The binder covers a surface built mostly from β-strands of the target, a bacterial peptidase family U32 C-terminal domain-containing protein. A hydrophobic patch lies there among glutamates, lysines and uncharged polar side chains. The binder is a nanobody, and residues are numbered sequentially along each chain, not by an antibody scheme.

Target sequence: MIMADKKVGKVSHYYNHLGVAIIEVKSPFSVGDTLKFVKHGTGEELFQQAISSIQEEHKQLEKAAKGQSVGVKVDKIVHEGVEVYKI

Starting nanobody: QVQLVEYGGGSVQAGGYLRLSCVASGSISIIVANGWYRQAPGKERELVASIFLSGDTNYADSVKGRFTISRDNAKNTVYLQMNSLKPEDTAVYYCAALLFEGYLKRYWGQGTQVTVSS

Modelled complex:
């Protein structure tokens, strides 16, 4: 049985030269969680990644909270609108 | 550099309403989120409402259904409509803007007092 993944946010911007996705947080996630990045509109899975860095205000955070926008280092390019799930 | 100024604070009786505004000026790069926070005496500052770059909104459970955040990008202004005010809403309200300047940086206003008497 496949458990439903929880949507934790969506990508609002991506800084290519830094490899950083800005994620608008709808539900909490933490360093060490594996996030699934999903193409907006189609639901196609783009990739999964264990998260090693969450950043705000020069600070490395252990946890992203609902209502925050945070910077997350990602290994692949993500476009604005990409949806983010915790698995 | 960004400067934020809050307007619209004051005193009202319980059940009343207020509308706060926050005007941003200065050198404004991309604002990735705006928010309203509040701090009551002896308590930590808490997020009340946020509006994301996408336009999506988020509210603390304690204000959901009573408060509304909105934004006018042409005026660089963020609003907080506060309805059905309660004494526990008494606090200094701060607006905040989160900008990306090579890293995420949050800027704060000086705050505006909201007092709700029973």
């Amino acid at each position: 049985m496949i458990m439903a993944d929880k949507k934790v946010g969506k990508v609002s911007h991506y800084y290519n030269h830094l490899g950083v996705a800005i994620i608008e947080v709808k539900s909490p996630f933490s360093v060490g969680d594996t996030l699934k990045f999903v193409k907006h509109g189609t639901g196609e899975e783009l990739f999964q990644q264990a998260i090693s860095s969450i950043q705000e205000e020069h600070k490395q955070l252990e946890k992203a909270a609902k209502g925050q926008s945070v910077g997350v280092k990602v290994d692949k390019i993500v476009h604005e609108g990409v949806e983010v799930y915790k698995i | 550099q960004v400067q934020l100024v809050e307007y619209g604070g004051g005193s009202v009786q319980a059940g009343g309403y207020l509308r706060l505004s926050c005007v941003a000026s200065g050198s404004i790069s991309i604002i990735v989120a705006n928010g309203w926070y509040r701090q009551a005496p002896g308590k930590e500052r808490e997020l009340v409402a946020s509006i994301f770059l996408s336009g999506d909104t988020n509210y603390a459970d304690s204000v959901k259904g009573r408060f509304t955040i909105s934004r006018d990008n042409a005026k660089n202004t963020v609003y907080l409509q506060m309805n059905s005010l309660k004494p526990e809403d008494t606090a200094v309200y701060y607006c905040a803007a989160l900008l990306f300047e090579g890293y995420l940086k949050r800027y704060w206003g000086q705050g505006t007092q909201v007092t709700v008497s029973s």

At the outset, the nanobody's CDR2 lies against target Glu24, Lys26 and Gly67. Its CDR3 spans the target's hydrophobic Tyr15, Leu18 and Ile22 and reaches the acidic Glu56 and Glu57. All structures and binding changes here come from computation, not from laboratory measurement. Each trial modifies the best design so far, called the reference, and is compared with it.

## Trial 1: S54V

The predicted effect of S54V, in CDR2, on binding is unfavorable. Binder Ser54 hydrogen bonds to target Glu24 through its backbone and side chain, whereas the valine variant cannot be placed reliably on the target. Valine probably suffers from putting a branched hydrocarbon where the carboxylate had a hydroxyl partner. Serine stays.

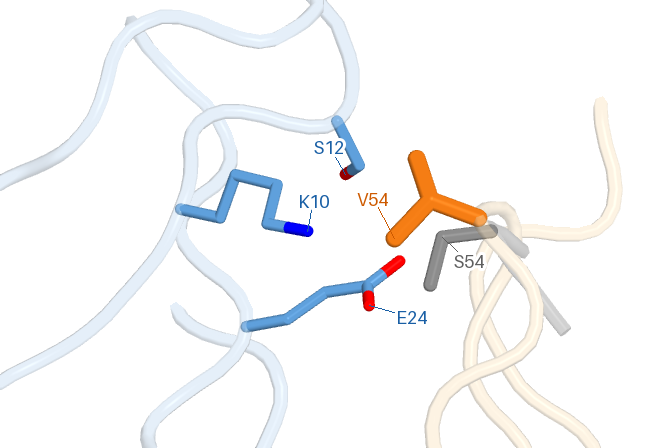
S54V beside target Lys10, Ser12 and Glu24, with the old side chain in gray, the new one in orange and target residues in blue. Only one of the repeated predictions is pictured each time, with dashes for its possible hydrogen bonds; a bond that most other predictions lack is treated as absent in the text.

## Trial 2: F52N

With F52N in CDR2, the modelled complex seems more loosely bound. The ring of binder Phe52 rests against target Glu24, Lys26, Gly67 and Gln68. No dependable arrangement emerges with asparagine, which is presumably too small and polar to cover the same area, and the edit is dropped.

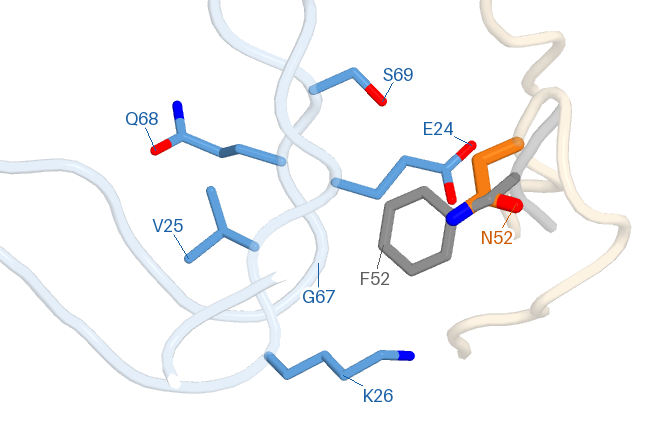
F52N with target Glu24, Lys26, Gly67 and Gln68.

## Trial 3: G102S and R106K

The variant carrying G102S and R106K in CDR3 is predicted to perform worse than the reference. Binder Gly102 only grazes target Leu18, while binder Arg106 forms salt bridges with target Glu56 and Glu57. The variant's contacts are uncertain, and this trial cannot separate the loss of a flexible glycine from the change of cationic group. Neither edit is kept.

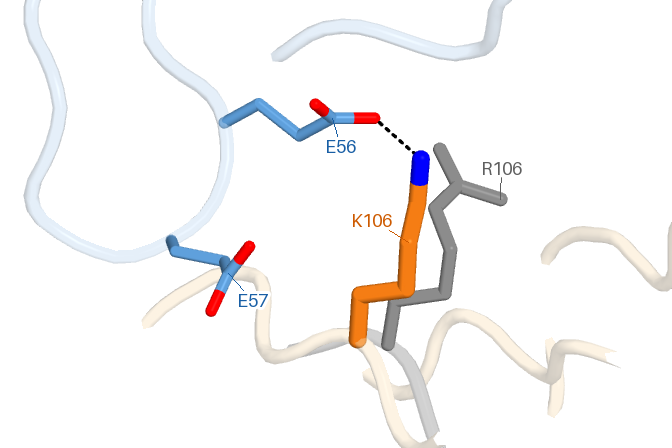
R106K with target Glu56 and Glu57.

## Trial 4: V32P

For V32P, in CDR1, computed binding is weakened relative to the reference. Binder Val32 makes only marginal contact with target Ile22 and Ser69, and the variant has no well-defined placement, so contacts explain little. Proline may distort the loop by restricting its backbone and removing an amide hydrogen. Valine is retained.

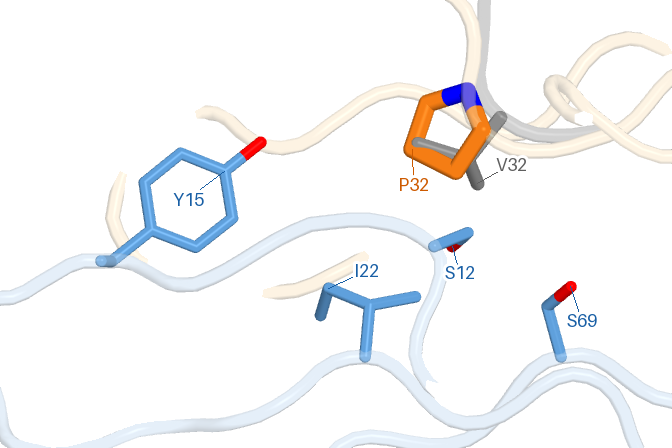
V32P near target Tyr15, Ile22 and Ser69.

## Trial 5: S50P and S54G

Following S50P and S54G in CDR2, the complex is expected to be less stable. Binder Ser50 hydrogen bonds to the backbone of target Gly67, and binder Ser54 to target Glu24. Each edit removes a hydroxyl and alters backbone freedom, so either could explain why the variant finds no convincing fit. Both serines remain.

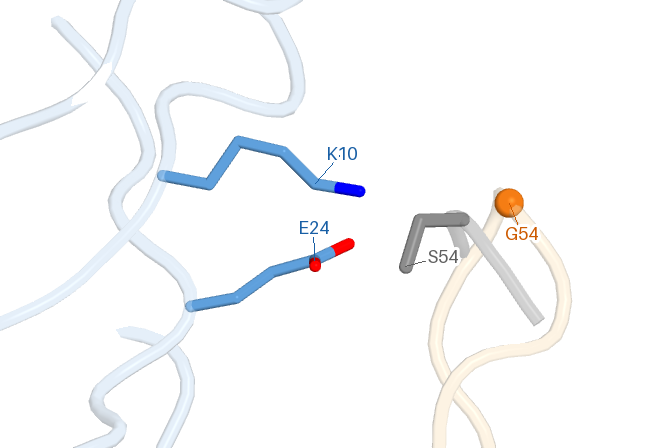
S54G with target Lys10 and Glu24.

## Trial 6: F100Y

F100Y, in CDR3, pushes predicted binding downward. Binder Phe100 sits on target Tyr15, Leu18 and Ile22. The added hydroxyl may be awkward to accommodate at the tip of a rigid ring, although the variant's geometry is too uncertain to confirm this. The reference stands.

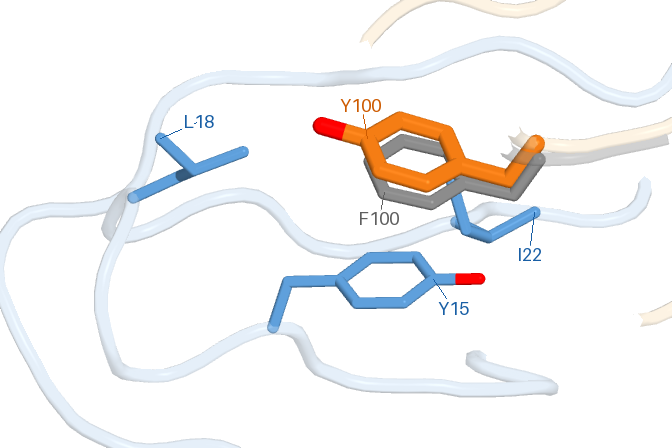
F100Y with target Tyr15, Leu18 and Ile22.

## Trial 7: Y103H

The computed effect of Y103H, in CDR3, on binding is neutral. Binder Tyr103 leans on target His58, and histidine preserves that contact while adding a hydrogen bond to the same residue. Either ring appears adequate, perhaps because the new bond merely replaces one to water. The edit is not carried forward.

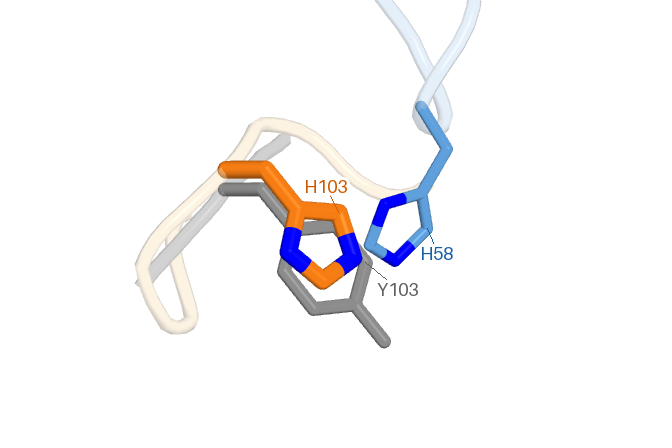
Y103H beside target His58.

## Trial 8: L104V

With L104V in CDR3, the predicted complex appears less tightly bound. Binder Leu104 nestles against target Ile22 and Val70, and its backbone hydrogen bonds to that of target Glu57. The variant yields no trustworthy bound structure, plausibly because the shorter, β-branched valine fits this hydrophobic site less well. Leucine is kept.

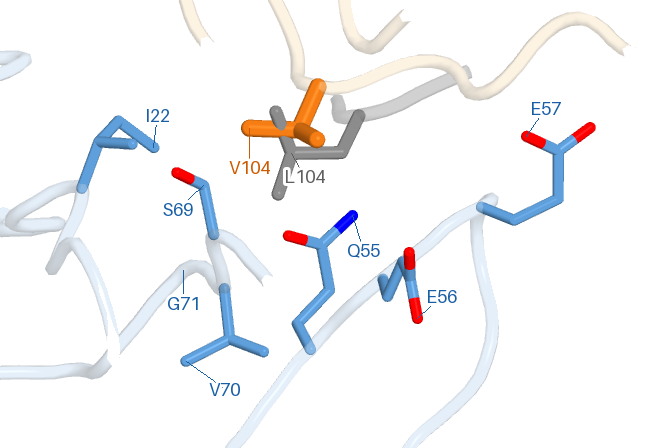
L104V with target Ile22, Glu57 and Val70.

## Trial 9: L98Q

The L98Q variant, altered in CDR3, is predicted to perform far better than the reference. Binder Leu98 simply rests on target Ser69. Glutamine keeps this packing and adds hydrogen bonds to target Glu56 and the Ser69 backbone, suggesting that its amide satisfies polar groups that leucine could only cover. Binder Arg106 meanwhile exchanges its salt bridge with target Glu57 for a hydrogen bond to target Gln68. This variant becomes the reference.

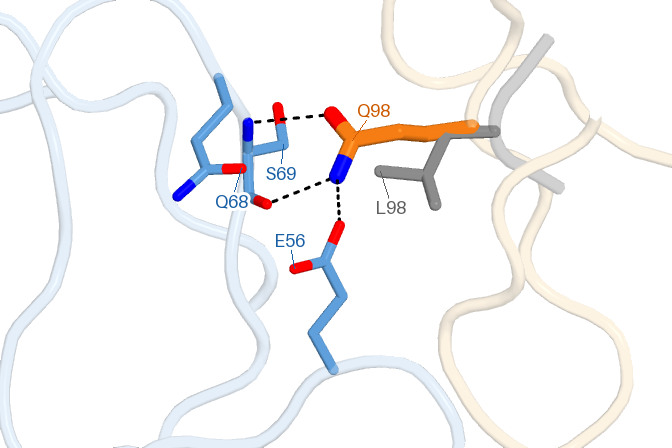
L98Q with target Glu56, Gln68 and Ser69.

## Trial 10: A33Q and N58S

For A33Q in CDR1 together with N58S in CDR2, computed binding is improved. Binder Ala33 scarcely reaches target Ser69, but glutamine hydrogen bonds to the backbone of target Gly67 and lies against Gln68. Binder Ser58 largely gives up the packing of asparagine on target Lys66 and Gly67, while the adjacent binder Tyr59 gains a backbone hydrogen bond to Lys66. Either edit could be responsible, and both enter the reference.

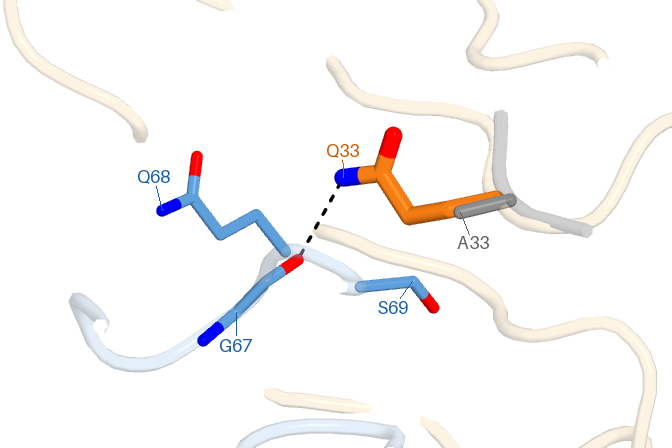
A33Q with target Gly67, Gln68 and Ser69.

## Trial 11: L104F and K105R

Following L104F and K105R in CDR3, the modelled complex is far less stable. Binder Phe104 extends leucine's packing to target Gln55 and Gly71 but loses the backbone hydrogen bond with target Glu57. Binder Arg105 lacks even lysine's faint contact with Glu57.

Elsewhere, binder Tyr103 and Arg106 also let go of Glu57, and Arg106 of target Gln68, although binder Val32 gains contacts with target Ile22 and Ser69. Broader packing apparently fails to compensate for a loosened CDR3, and the pair is discarded.

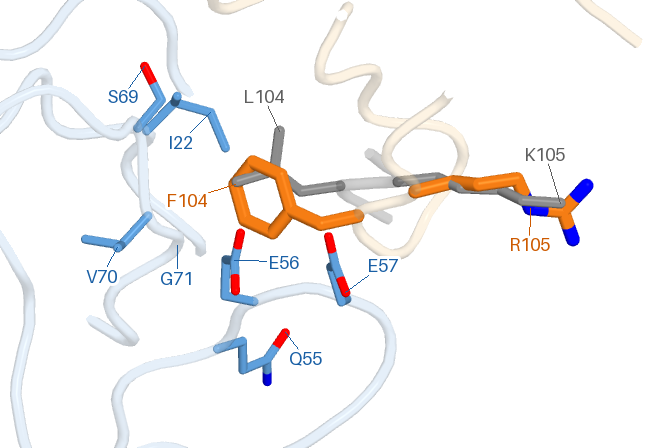
L104F and K105R with target Ile22, Gln55, Glu57, Val70 and Gly71.

## Trial 12: F100E

F100E, in CDR3, leaves predicted binding essentially where it was. Binder Phe100 touches target Tyr15 and Ile22 in this reference, whereas glutamate gives up Ile22 and both packs against and hydrogen bonds to Tyr15. The backbone pairing with target Glu57 shifts from binder Leu104 to Tyr103, which also meets target Gln55, and binder Arg106 releases target Gln68. Gains and losses seem to cancel, so an aromatic ring looks dispensable here, though phenylalanine stays.

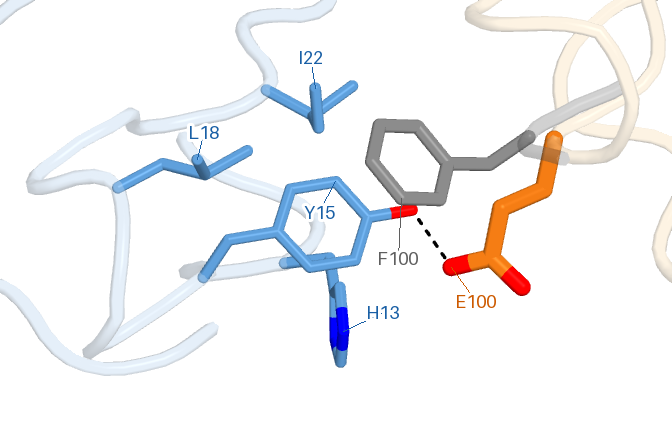
F100E with target His13, Tyr15, Leu18 and Ile22.

## Trial 13: S54N

The predicted effect of S54N, in CDR2, is strongly unfavorable. Asparagine still hydrogen bonds to target Glu24, but the backbones of binder residues 53 and 54 no longer do. Taken with S54V, this suggests that the site needs a side chain both polar and small enough to let the loop close around the carboxylate. Serine is retained.

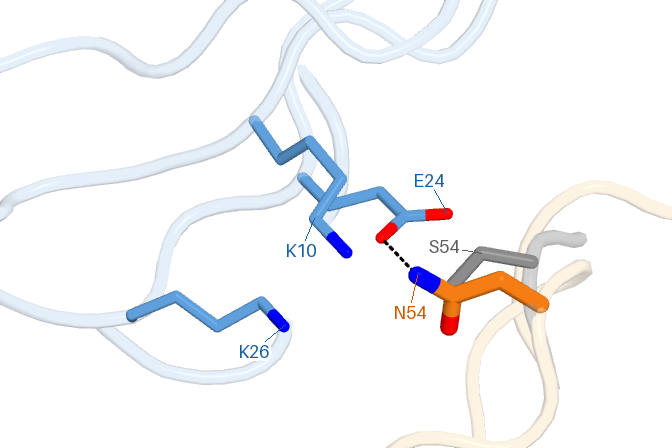
S54N with target Lys10, Glu24 and Lys26.

## Trial 14: F52Y

With F52Y in CDR2, the computed complex seems much more loosely bound. Tyrosine adds hydrogen bonds to the backbone of target Val25 and Gly67, and binder Gln33 gains bonds to target Ser69. However, target Gln68 loses its contacts with both the ring and binder Arg106. These changes do not readily explain so large a drop, though the site may fit an unsubstituted ring closely. The edit is rejected.

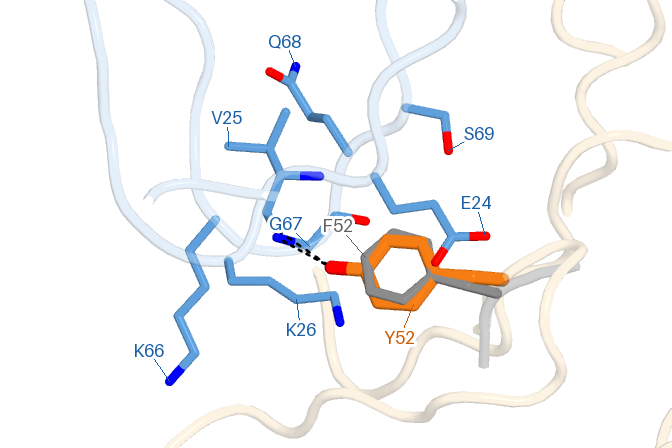
F52Y with target Glu24, Val25, Lys26, Gly67 and Gln68.

## Trial 15: D56R and R106N

The variant with D56R in CDR2 and R106N in CDR3 is expected to perform far worse than the reference. Binder Asp56 pairs with target Lys10 and Lys26, and binder Arg106 with target Glu56. One edit puts a positive charge by the lysines and the other removes one from the glutamate. Either could be costly, but the variant has no credible binding geometry to examine. Neither is adopted.

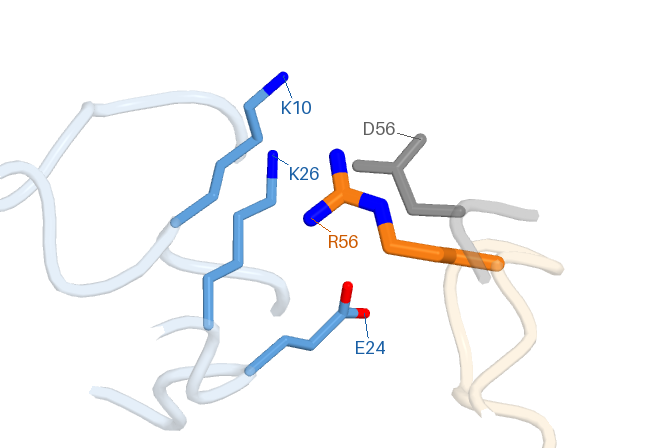
D56R with target Lys10, Glu24 and Lys26.

## Trial 16: K105R

For K105R alone, in CDR3, computed binding is about unchanged. Both lysine and arginine merely brush target Glu57, and lysine stays. Because trial 11 used the same reference, this points to L104F as the likely source of that large loss.

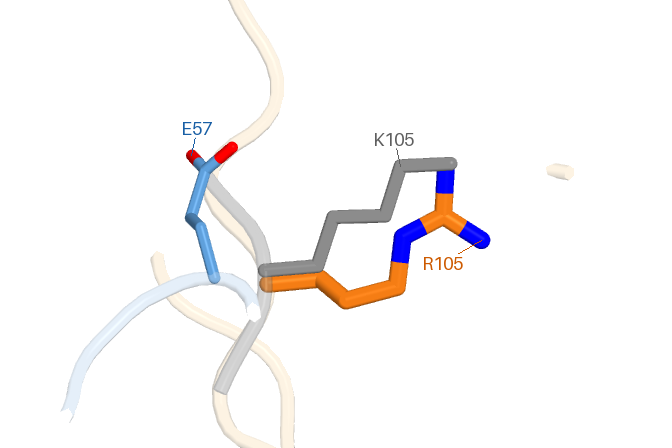
K105R beside target Glu57.

## Trial 17: L53T and Q98R

Following L53T in CDR2 and Q98R in CDR3, the complex is predicted to be much less stable. Binder Leu53 holds target Glu24 through its backbone, and binder Gln98 bonds to target Glu56 and Ser69. The variant's position on the target is unresolved. Threonine might disturb the CDR2 turn, or arginine might be too long for glutamine's place, and both are set aside.

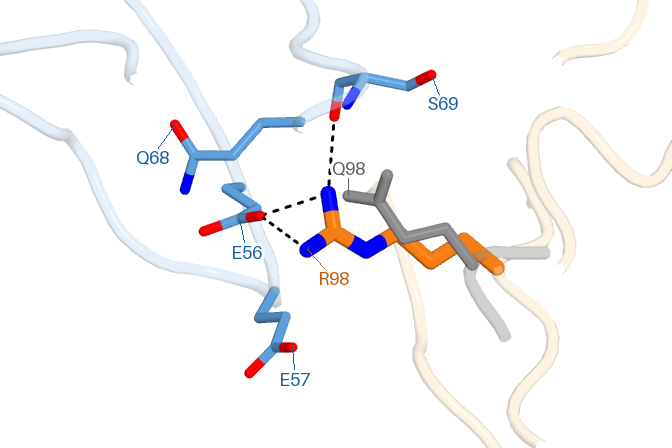
Q98R with target Glu56, Glu57, Gln68 and Ser69.

## Trial 18: R106K

R106K alone, in CDR3, moves predicted binding in neither direction appreciably. Lysine reproduces arginine's salt bridge with target Glu56, its backbone hydrogen bond to Glu57 and its bond to Gln68, so either cation seems to serve. This casts suspicion on G102S in trial 3, although the reference has since changed. Arginine remains.

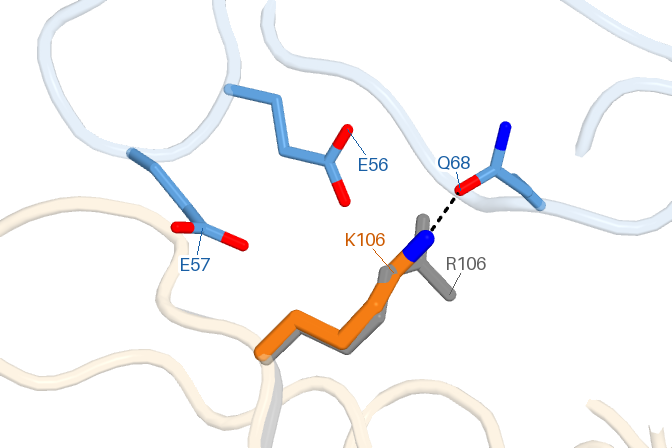
R106K with target Glu56, Glu57 and Gln68.

## Trial 19: V32Y

The computed effect of V32Y, in CDR1, on binding is favorable. Where binder Val32 only skims target Ser69, tyrosine lies against target His13 and Ile22 and hydrogen bonds to Tyr15. Binder Phe100 regains contact with target Leu18, while binder Leu104 loses contact with target Glu56. The longer, hydroxyl-tipped side chain probably engages surface that valine leaves unused, and the edit is kept.

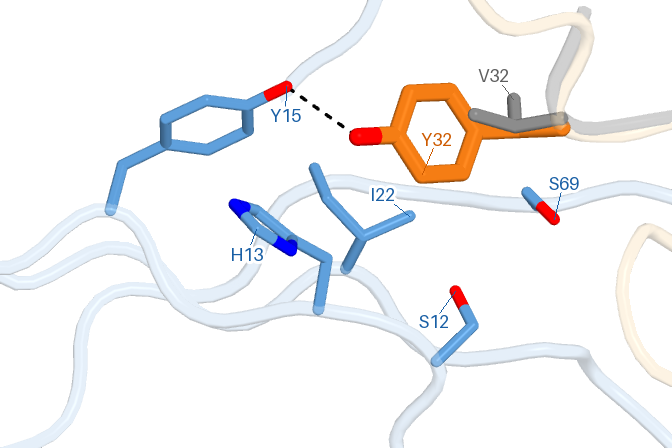
V32Y with target His13, Tyr15 and Ile22.

## What the target asks of a binder

The best design overall carries V32Y, A33Q, N58S and L98Q, and is predicted to bind far better than the starting nanobody.

Final nanobody: QVQLVEYGGGSVQAGGYLRLSCVASGSISIIYQNGWYRQAPGKERELVASIFLSGDTSYADSVKGRFTISRDNAKNTVYLQMNSLKPEDTAVYYCAAQLFEGYLKRYWGQGTQVTVSS

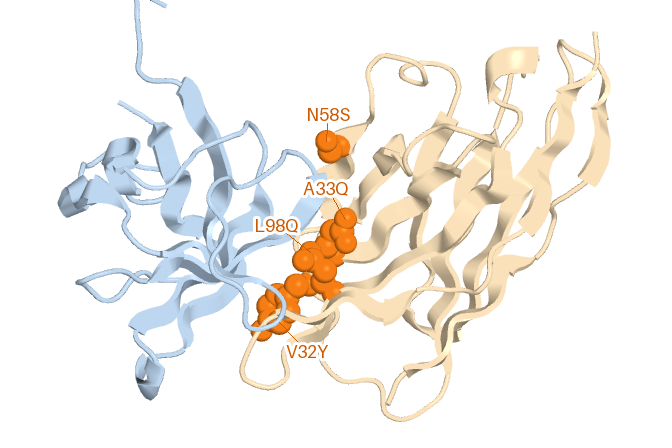
The whole final complex, with the target in pale blue, the binder in pale orange and side chains that differ from the start as orange spheres.

The predictions favor side chains that reach the target's polar groups from lightly engaged binder positions. The clearest cases are glutamine at 98, facing target Glu56 and Ser69, and tyrosine at 32, facing target His13, Tyr15 and Ile22. Glutamine at 33 and serine at 58 are supported only as a pair.

In CDR2, they favor keeping phenylalanine at 52 and a small serine at 54 against target Glu24. Binder Ser50 by target Gly67 and binder Asp56 by the target's lysines also look suitable, though neither is tested alone. In CDR3, they favor leucine at 104 on target Ile22 and Val70, backbone pairing with target Glu57, and probably a positive charge at 106. Binder positions 100, 103 and 105 tolerate glutamate, histidine and arginine respectively, without gain.

The predictions argue against proline at 32, tyrosine at 52 or 100, asparagine at 52, larger residues at 54, and shrinking or enlarging Leu104. They favor added contacts chiefly where the binder's backbone keeps its hold on target Glu24 and Glu57 and Phe52 keeps its fit.